Interviewer: How does a small helical binder grip a surface where greasy side chains lie among charges and exposed backbone? That is the problem on DegV, a fatty acid-binding protein from Bacillales.

The target is: MAKIAVVTDSTAYLTKDIIEKYHIHVVPLAVNFGTRSYREGLDLSTEDFYDMLKVEQELPTTSQPAIGDFVKLYEELAKEYDEAIAIHLSSGISGTMNTSLAAANMVEGIHVEVIDSEIACYAQGFMVIEAAQMVTEGKKLEEIKSRIEWVVKNIKAYFVVDDLSHLHRGGRLNAAQMIVGSILKIKPIIYFQDKKLEPFEKVRTKKKAFERILQLLDGDLKNGGKFKVSVIQGNVIEEAEELLNKIKETYPNVEVNISDFGPVIGVHTGPGTIGITWYRVANDTGSFSGKI

The starting binder is: SKEEQLESLKEKIKAINEKYGLFKKYDFDSFDFSDLTEEQIKALIKAMTDFIEARAKYEESNESDEEYFQKFMSAELIFKLAVVMLFEDDQ

Co-folded model of the target and the binder:
């Protein structure tokens, strides 16, 4: 019997309960404040990260996992598992997926399928959870891979950044201040396209941005099917709860939760960022999930 | 002159778009540069220059340095935003 491990990195921002329930193996990225390095989710909570941003003079940086971390993990998994599926944040924004793949090719005794989620945060998390559920249902690796690759191509995510100065790494604040002071009196909606962050539309207010994002969600929902939705927030939990409640009231058939722009992604997006991700779940007539 | 500066800027951004495809979902030729303020011109030039420098440093690292990659990624997004938000109509 093929035994399949589920692997991801810390940017999926899965809850402890989900990680424990599905025995998900999580490899942490790091956040750096100067010379101090913190493993995401182990040494630094999301709350602590946003608190540190308020008081720190230097903009933080991030680091992907070392290849040795992946090699060690895959060597340990090979003792117990025949196969693994590893789902990572977009290769267009981090080298993590490529490092995981390189490590997988260095380790004997286990076959590791490494998937580029082409996204991050709970959109990546949805893919990990779906893969883990399929493993518990006894699905084969190829079927799991095929389903997750479909999700990669069909998942939607849109978000609004509150302060664009957080998007400019390693530069002087002067470039970001020039842009904010001269160009950006308006809140852009941002999304992922071709593994990279792209402008989607400009709108005048955060309220108009959410109205627009909800229109996009409504457009998908009216075509039928069952969806999972996550409201992703960066240190604006009260605002996220209001948006969650609006979605629940408007769309009672939708499974919706709140998740985080955690430390690594929060380095790039900053506090005040909020977004919505959603995807169509498998057909209830027993496609891959076999849900009763 | 301001007119010569704007024409030079437009040609540089057009060349960047042709080389890297940064604005491929937009009708770049429809963008009207003539109404930019001095502050907007300075900000756009800075965003473009930061992108060029960050990309050059990343390429000089043989596309292998993680810090240069992150700076390049951030500068690219900021440059895309600067152009799109100056020229795309409000929704």
């Amino acid at each position: 019997m093929a035994k399949i491990a589920v692997v991801t990195d810390s940017t999926a921002y899965l809850t402890k309960d989900i990680i424990e329930k599905y025995h998900i193996h999580v490899v942490p990225l790091a956040v750096n404040f100067g010379t101090r390095s913190y493993r995401e989710g182990l040494d630094l909570s999301t709350e602590d990260f946003y608190d540190m941003l308020k008081v720190e003079q230097e903009l933080p940086t991030t680091s992907q996992p070392a290849i040795g971390d992946f090699v060690k993990l895959y060597e340990e998994l090979a003792k117990e598992y025949d196969e693994a599926i590893a789902i990572h944040l977009s290769s267009g924004i981090s080298g993590t997926m490529n490092t995981s793949l390189a490590a997988a090719n260095m380790v004997e005794g286990i076959h590791v399928e490494v998937i580029d989620s082409e996204i991050a945060c709970y959109a990546q998390g949805f893919m990990v959870i779906e893969a883990a559920q399929m493993v518990t249902e006894g699905k084969k690796l190829e079927e799991i891979k095929s389903r997750i690759e479909w999700v990669v191509k069909n998942i939607k995510a849109y978000f609004v950044v509150d302060d664009l100065s957080h998007l400019h790494r390693g530069g002087r604040l002067n470039a970001a201040q020039m842009i904010v002071g001269s160009i950006l009196k308006i809140k852009p909606i941002i999304y992922f396209q071709d593994k990279k962050l792209e402008p989607f539309e400009k709108v005048r207010t955060k309220k108009k941005a959410f109205e627009r994002i909800l229109q996009l969600l409504d457009g998908d929902l009216k075509n039928g099917g069952k969806f999972k939705v996550s409201v992703i927030q960066g240190n604006v939990i009260e605002e996220a709860e209001e948006l969650l409640n609006k979605i629940k009231e408007t769309y009672p058939n939708v499974e919706v939760n709140i998740s985080d722009f955690g430390p690594v992604i929060g380095v790039h997006t900053g506090p005040g960022t909020i977004g919505i991700t959603w995807y169509r779940v498998a057909n209830d007539t027993g496609s891959f999930s076999g849900k009763i | 002159s301001k007119e010569e500066q704007l024409e030079s800027l437009k040609e540089k951004i057009k060349a960047i778009n042709e080389k890297y495809g940064l604005f491929k979902k937009y009708d770049f030729d429809s963008f009207d540069f003539s109404d930019l303020t001095e502050e907007q011109i300075k900000a756009l030039i800075k965003a473009m220059t930061d992108f060029i420098e960050a990309r050059a440093k990343y390429e000089e690292s043989n596309e292998s340095d993680e810090e240069y990659f992150q700076k390049f990624m951030s500068a690219e997004l900021i440059f895309k935003l600067a152009v799109v938000m100056l020229f795309e109509d409000d929704q």

Designer: It has to cover the hydrophobic patches while giving polar groups partners, mainly using its second and third helices. All structures and binding effects here are model predictions, and experiments might disagree.

Interviewer: The first step is S74T, L86F and D89E. Does it reduce affinity?

Designer: No, predicted affinity seems steady, so the starting design remains the current lead. Thr74 touches target Leu167 but loses serine's hydrogen bond to its backbone. Phe86 trades contact with target Ile183 for a glancing approach nearby, and position 89 stays peripheral.

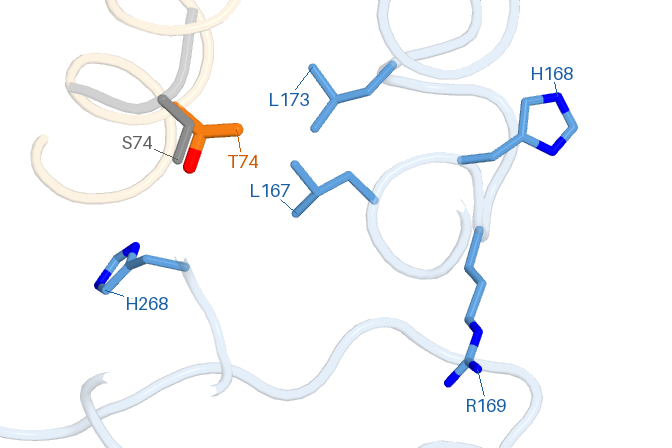
S74T near target Leu167 and His168, with the old side chain gray, the new one orange and target residues blue. These views use one predicted model apiece and draw its polar contacts as dashes; the discussion ignores those that don't recur across predictions.

Interviewer: Would you keep or drop K46V, D50E and E67Q?

Designer: Keep them; predicted binding improves, making this the current lead. Val46 rests against target Ala175 and Ile179, hydrophobic neighbors that plausibly suit it better than lysine. Glu50 leans on target His168, where aspartate made a hydrogen bond. Position 67, previously unengaged, now hydrogen-bonds to the backbone of target Thr62. No single mutation can claim the gain.

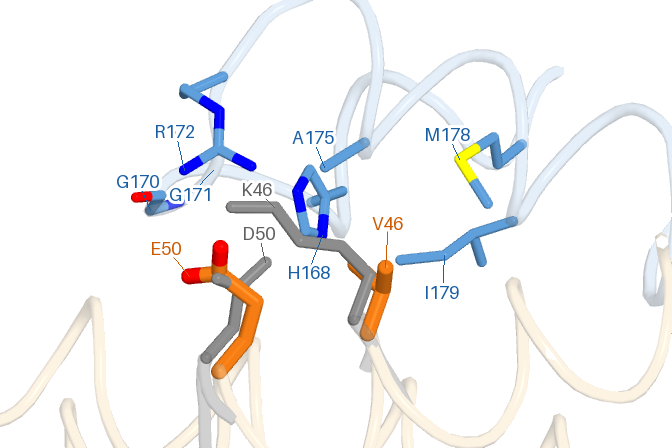
K46V and D50E beside target His168, Ala175, Met178 and Ile179.

Interviewer: What is your verdict on Y26L with E50D?

Designer: Neither help nor hindrance in the model, so the lead stands. Asp50 recovers the hydrogen bond to target His168, while Leu26 gives up tyrosine's faint contact with target Pro199. Elsewhere, new polar contacts may offset Val46 slipping off its hydrophobic partners.

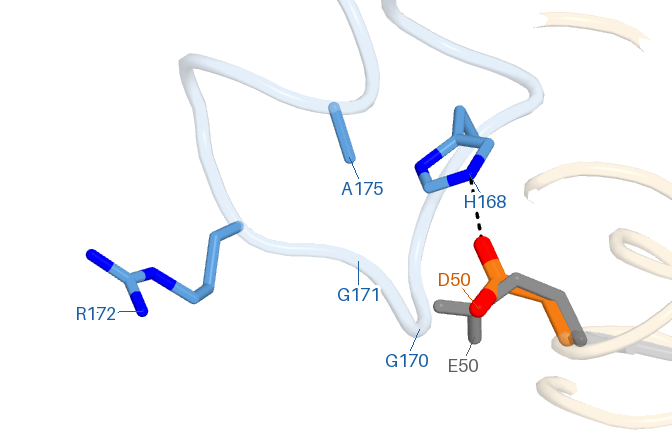
E50D near target His168 and Arg172.

Interviewer: Do E66L, M85V and Q91I reduce affinity?

Designer: Yes, predicted affinity falls sharply, and they are discarded. Leu66 cannot make glutamate's hydrogen bond to the backbone of target Gln64, and binder Gln67 loses its bond too. Val85 gains target Ile183 but no longer reaches Ile186, while Ile91 preserves the old contacts. Lost polar anchoring and the shorter side chain at 85 could both contribute.

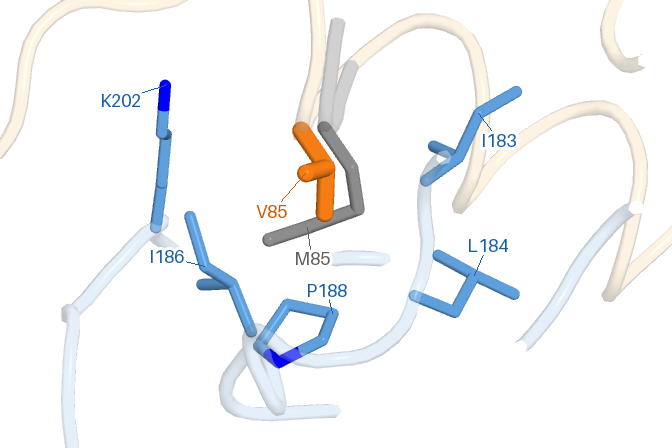
M85V among target Ile183, Leu184, Ile186 and Pro188.

Interviewer: Keep or drop E50D, E76D and M85F?

Designer: Either way; computed binding hardly shifts, so the lead is unchanged. Asp50 leaves target His168 this time, and the shorter Asp76 loses the salt bridge to target Lys196. Phe85 leaves target Leu184 but reaches Pro199 and Glu201, suggesting there is room for a ring.

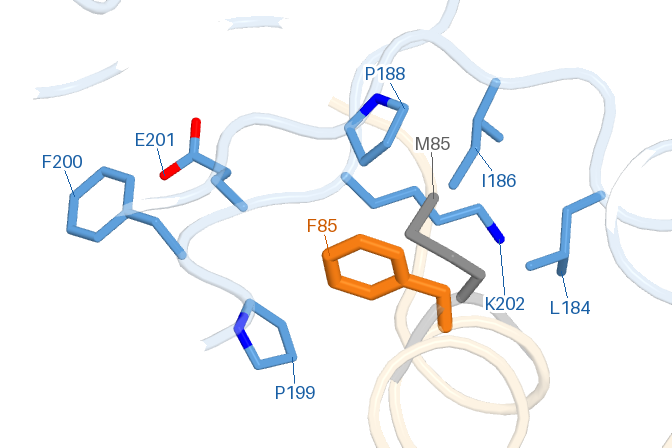
M85F near target Leu184, Ile186, Pro188 and Pro199.

Interviewer: Are E50L and E76G a help or a hindrance?

Designer: Neither, by prediction, and they are not retained. Leu50 lies against target His168 and Arg172, while Gly76 has no side chain to offer target Lys196. That salt bridge looks dispensable, perhaps because water competes well for such charges.

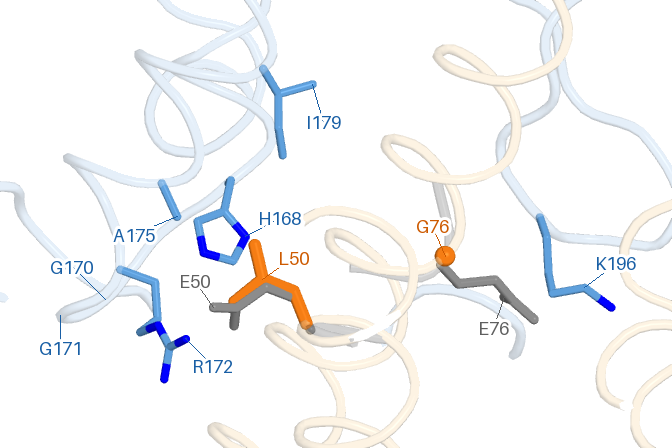
E50L and E76G with target His168, Arg172 and Lys196.

Interviewer: Do Q40M and E50K weaken binding?

Designer: No, modelled affinity holds, and so does the lead. Met40 loses a marginal contact with target Ser182. Lys50 leaves target His168 and only grazes Arg172 and Gln177. Some hydrophobic contact with target Ile179 also disappears, so the contacts don't readily explain the tie.

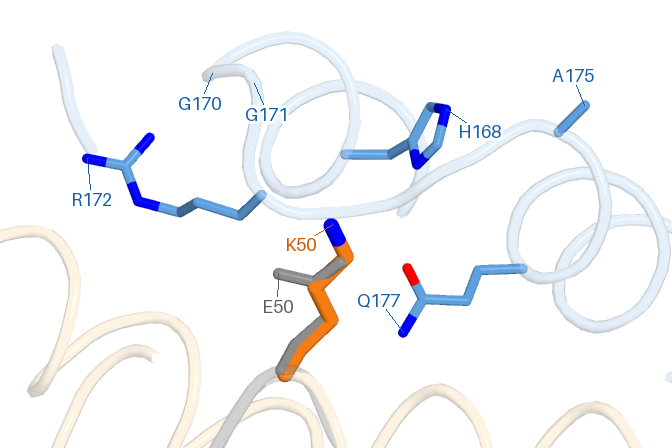
E50K near target His168, Arg172 and Gln177.

Interviewer: Would you keep F69H, F72Y and Q91D?

Designer: It makes little predicted difference, so the lead stays. His69 still touches target Ile93 and hydrogen-bonds to the Gly92 backbone, though it loses Ser94. Tyrosine's hydroxyl lets the previously idle position 72 bond to target Lys196. Asp91 lets go of target Glu201 and Lys202. The gains and losses may cancel.

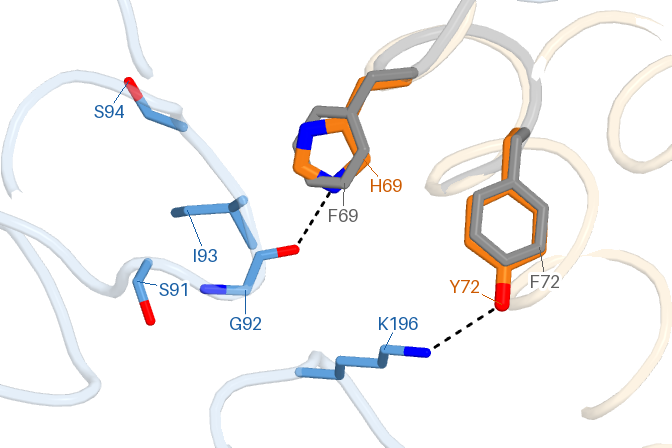
F69H and F72Y beside target Gly92, Ile93 and Lys196.

Interviewer: How do you judge E66T, Q67Y and I78L?

Designer: A predicted hindrance, so they go. Thr66 and Tyr67 lose the backbone hydrogen bonds to target Gln64 and Thr62, respectively. Leu78 holds target Leu167 and His168 but misses Ile179, which isoleucine reached. New salt bridges to target Arg172 apparently cannot compensate.

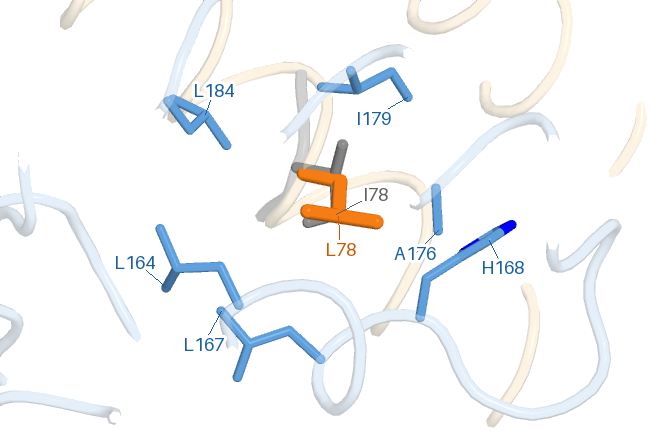
I78L near target Leu167, His168 and Ile179.

Interviewer: Do E39L, E50K and Q67G lower affinity?

Designer: Yes, computed affinity decreases, and the lead stands. Leu39 merely skims target Ser182, as glutamate did. Lys50 leaves target His168, and Gly67 loses the bond to target Thr62. Since Lys50 was tolerated earlier, I suspect glycine, which also tends to destabilize helices.

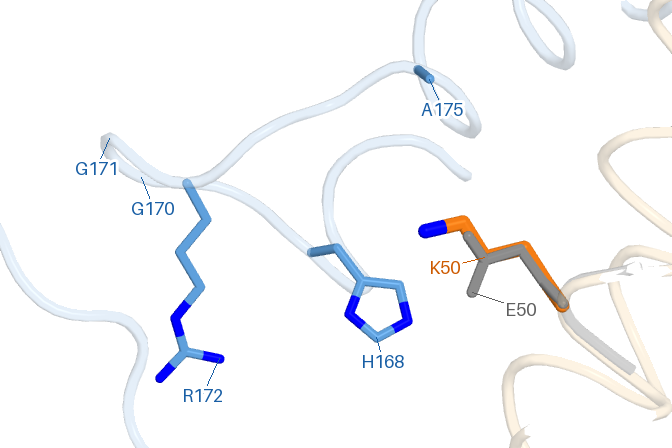
E50K with target His168, Arg172 and Ala175.

Interviewer: Keep or drop V84F with M85I?

Designer: Keep them; binding is expected to improve, and this becomes the current lead. Val84 touched only target Pro199, whereas Phe84 extends along that strand through Phe200, Glu201 and Lys202. Ile85 adds target Ile183 while retaining Leu184, Ile186 and the backbone bond to Lys202. Broader coverage is a plausible cause, though binder Glu50 and Glu53 also gain salt bridges to target Arg172.

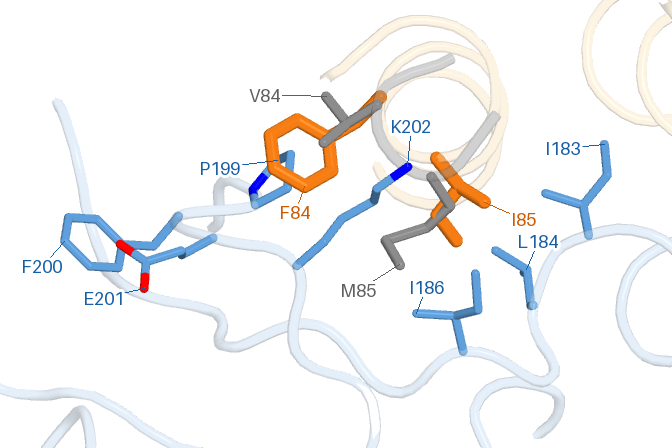
M85I and V84F against target Ile183, Leu184, Ile186 and Pro199 through Lys202.

Interviewer: What is your verdict on E39I, Q40L and V46L?

Designer: A hindrance in the model, so they are dropped. Ile39 and Leu40, replacing peripheral polar residues, both reach target Ile183. But Leu46 keeps only target Ala175, where valine also touched Met178 and Ile179, and binder Leu77 and Ile78 lose contacts too. The larger residues may disturb how the helices sit.

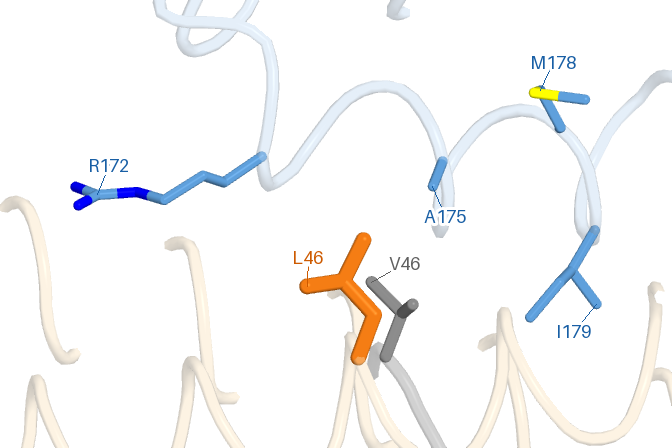
V46L beside target Ala175, Met178 and Ile179.

Interviewer: Do S30E, M73V and D89P reduce affinity?

Designer: No, predicted affinity increases, giving a new current lead. Val73 touches target Ile93 as methionine did, position 30 stays off the interface, and Pro89 remains marginal beside target Lys202. Binder Leu81 gains target Leu184 and Ile190. Proline might stiffen the tail, but the mutated residues' own contacts don't explain the improvement.

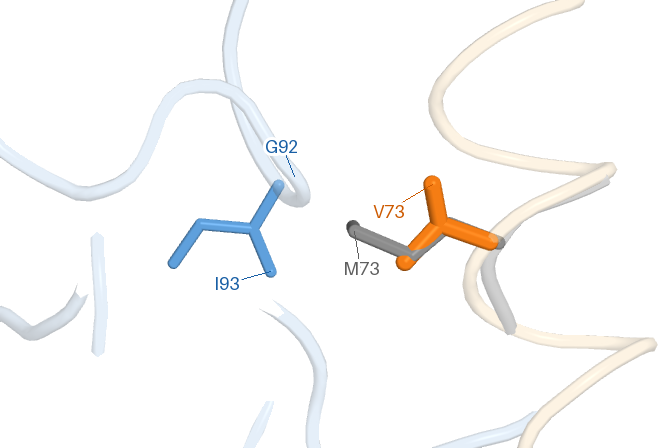
M73V next to target Gly92 and Ile93.

Interviewer: Would you keep A47L and V73K?

Designer: Drop them; modelled binding suffers. Lys73 gives up hydrophobic contact with target Ile93 and puts a positive charge near target Lys196, probably causing repulsion. The bulkier Leu47 meets target Val180 instead of Ile179, and its binder neighbors lose target Met178. Either mutation could be responsible.

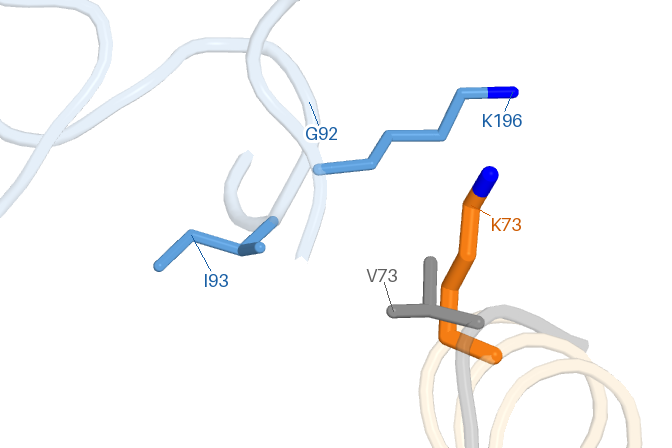
V73K near target Ile93 and Lys196.

Interviewer: Do Q67N and E76M help or hinder?

Designer: They hinder predicted binding and are left behind. Asn67, one carbon shorter than glutamine, loses the bond to target Thr62. Met76 touches target Lys196 without a salt bridge, and the binder's second helix sheds hydrophobic contacts. Earlier losses of that bridge were tolerated, which points tentatively toward Asn67.

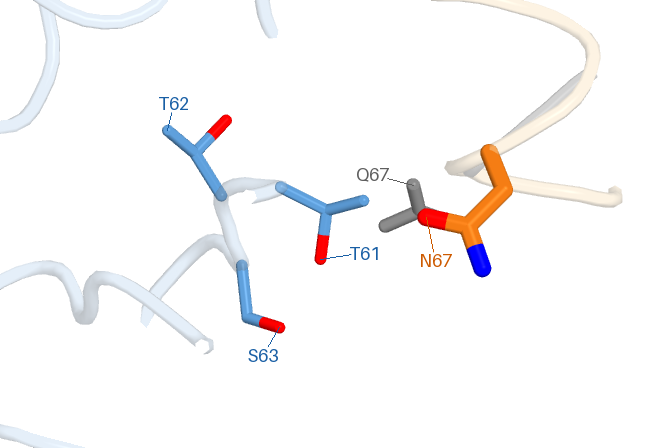
Q67N near target Thr61, Thr62 and Ser63.

Interviewer: Do Q67A, I78M and L81M reduce affinity?

Designer: No, expected affinity is about level, and the lead stays. Met78 exchanges target Leu167 for Leu184, and Met81 adds target Leu164 to leucine's contacts. Ala67 loses the bond to target Thr62, so that bond isn't indispensable. The flexible methionines may compensate, or alanine may simply suit the helix.

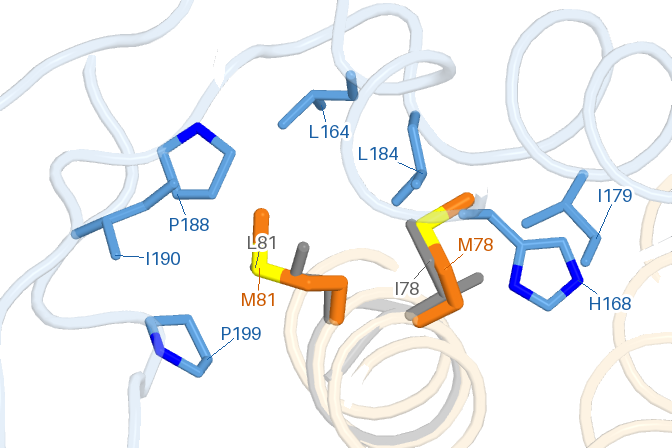
L81M and I78M among target Leu164, His168, Leu184 and Ile190.

Interviewer: Which design is best overall?

Designer: The one carrying K46V, D50E, E67Q, V84F, M85I, S30E, M73V and D89P. It is predicted to bind far better than the start, with a confidently modelled interface.

Its sequence is: SKEEQLESLKEKIKAINEKYGLFKKYDFDEFDFSDLTEEQIKALIVAMTEFIEARAKYEESNESDEQYFQKFVSAELIFKLAVFILFEPDQ

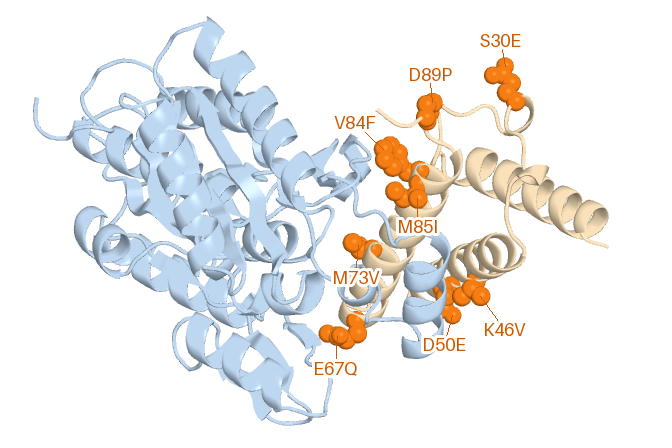
The final complex, with the target pale blue, the binder pale orange and side chains that differ from the start as orange spheres.

Interviewer: So what does this target want from a binder?

Designer: The predictions favor a hydrophobic face on the third helix: binder Leu77, Ile78, Leu81, Phe84 and Ile85, covering target Leu167, Ile183 through Pro188, and the Pro199 strand. They also favor compact residues at binder 43, 46 and 47 against target Met178 and Ile179, and an uncharged side chain at 73 against target Ile93.

At the polar end, they favor binder Glu66, Gln67 and Gln70, which hydrogen-bond to the backbone of target Thr62 and Gln64. Binder positions 50 and 76 look more forgiving, despite their salt bridges.

Since mutations came in groups, the warnings are inferences: avoid lysine at 73, extra bulk at 46 or 47, shrinking 85 to valine, and giving up the hydrogen bonds at 66 or 67 without compensation.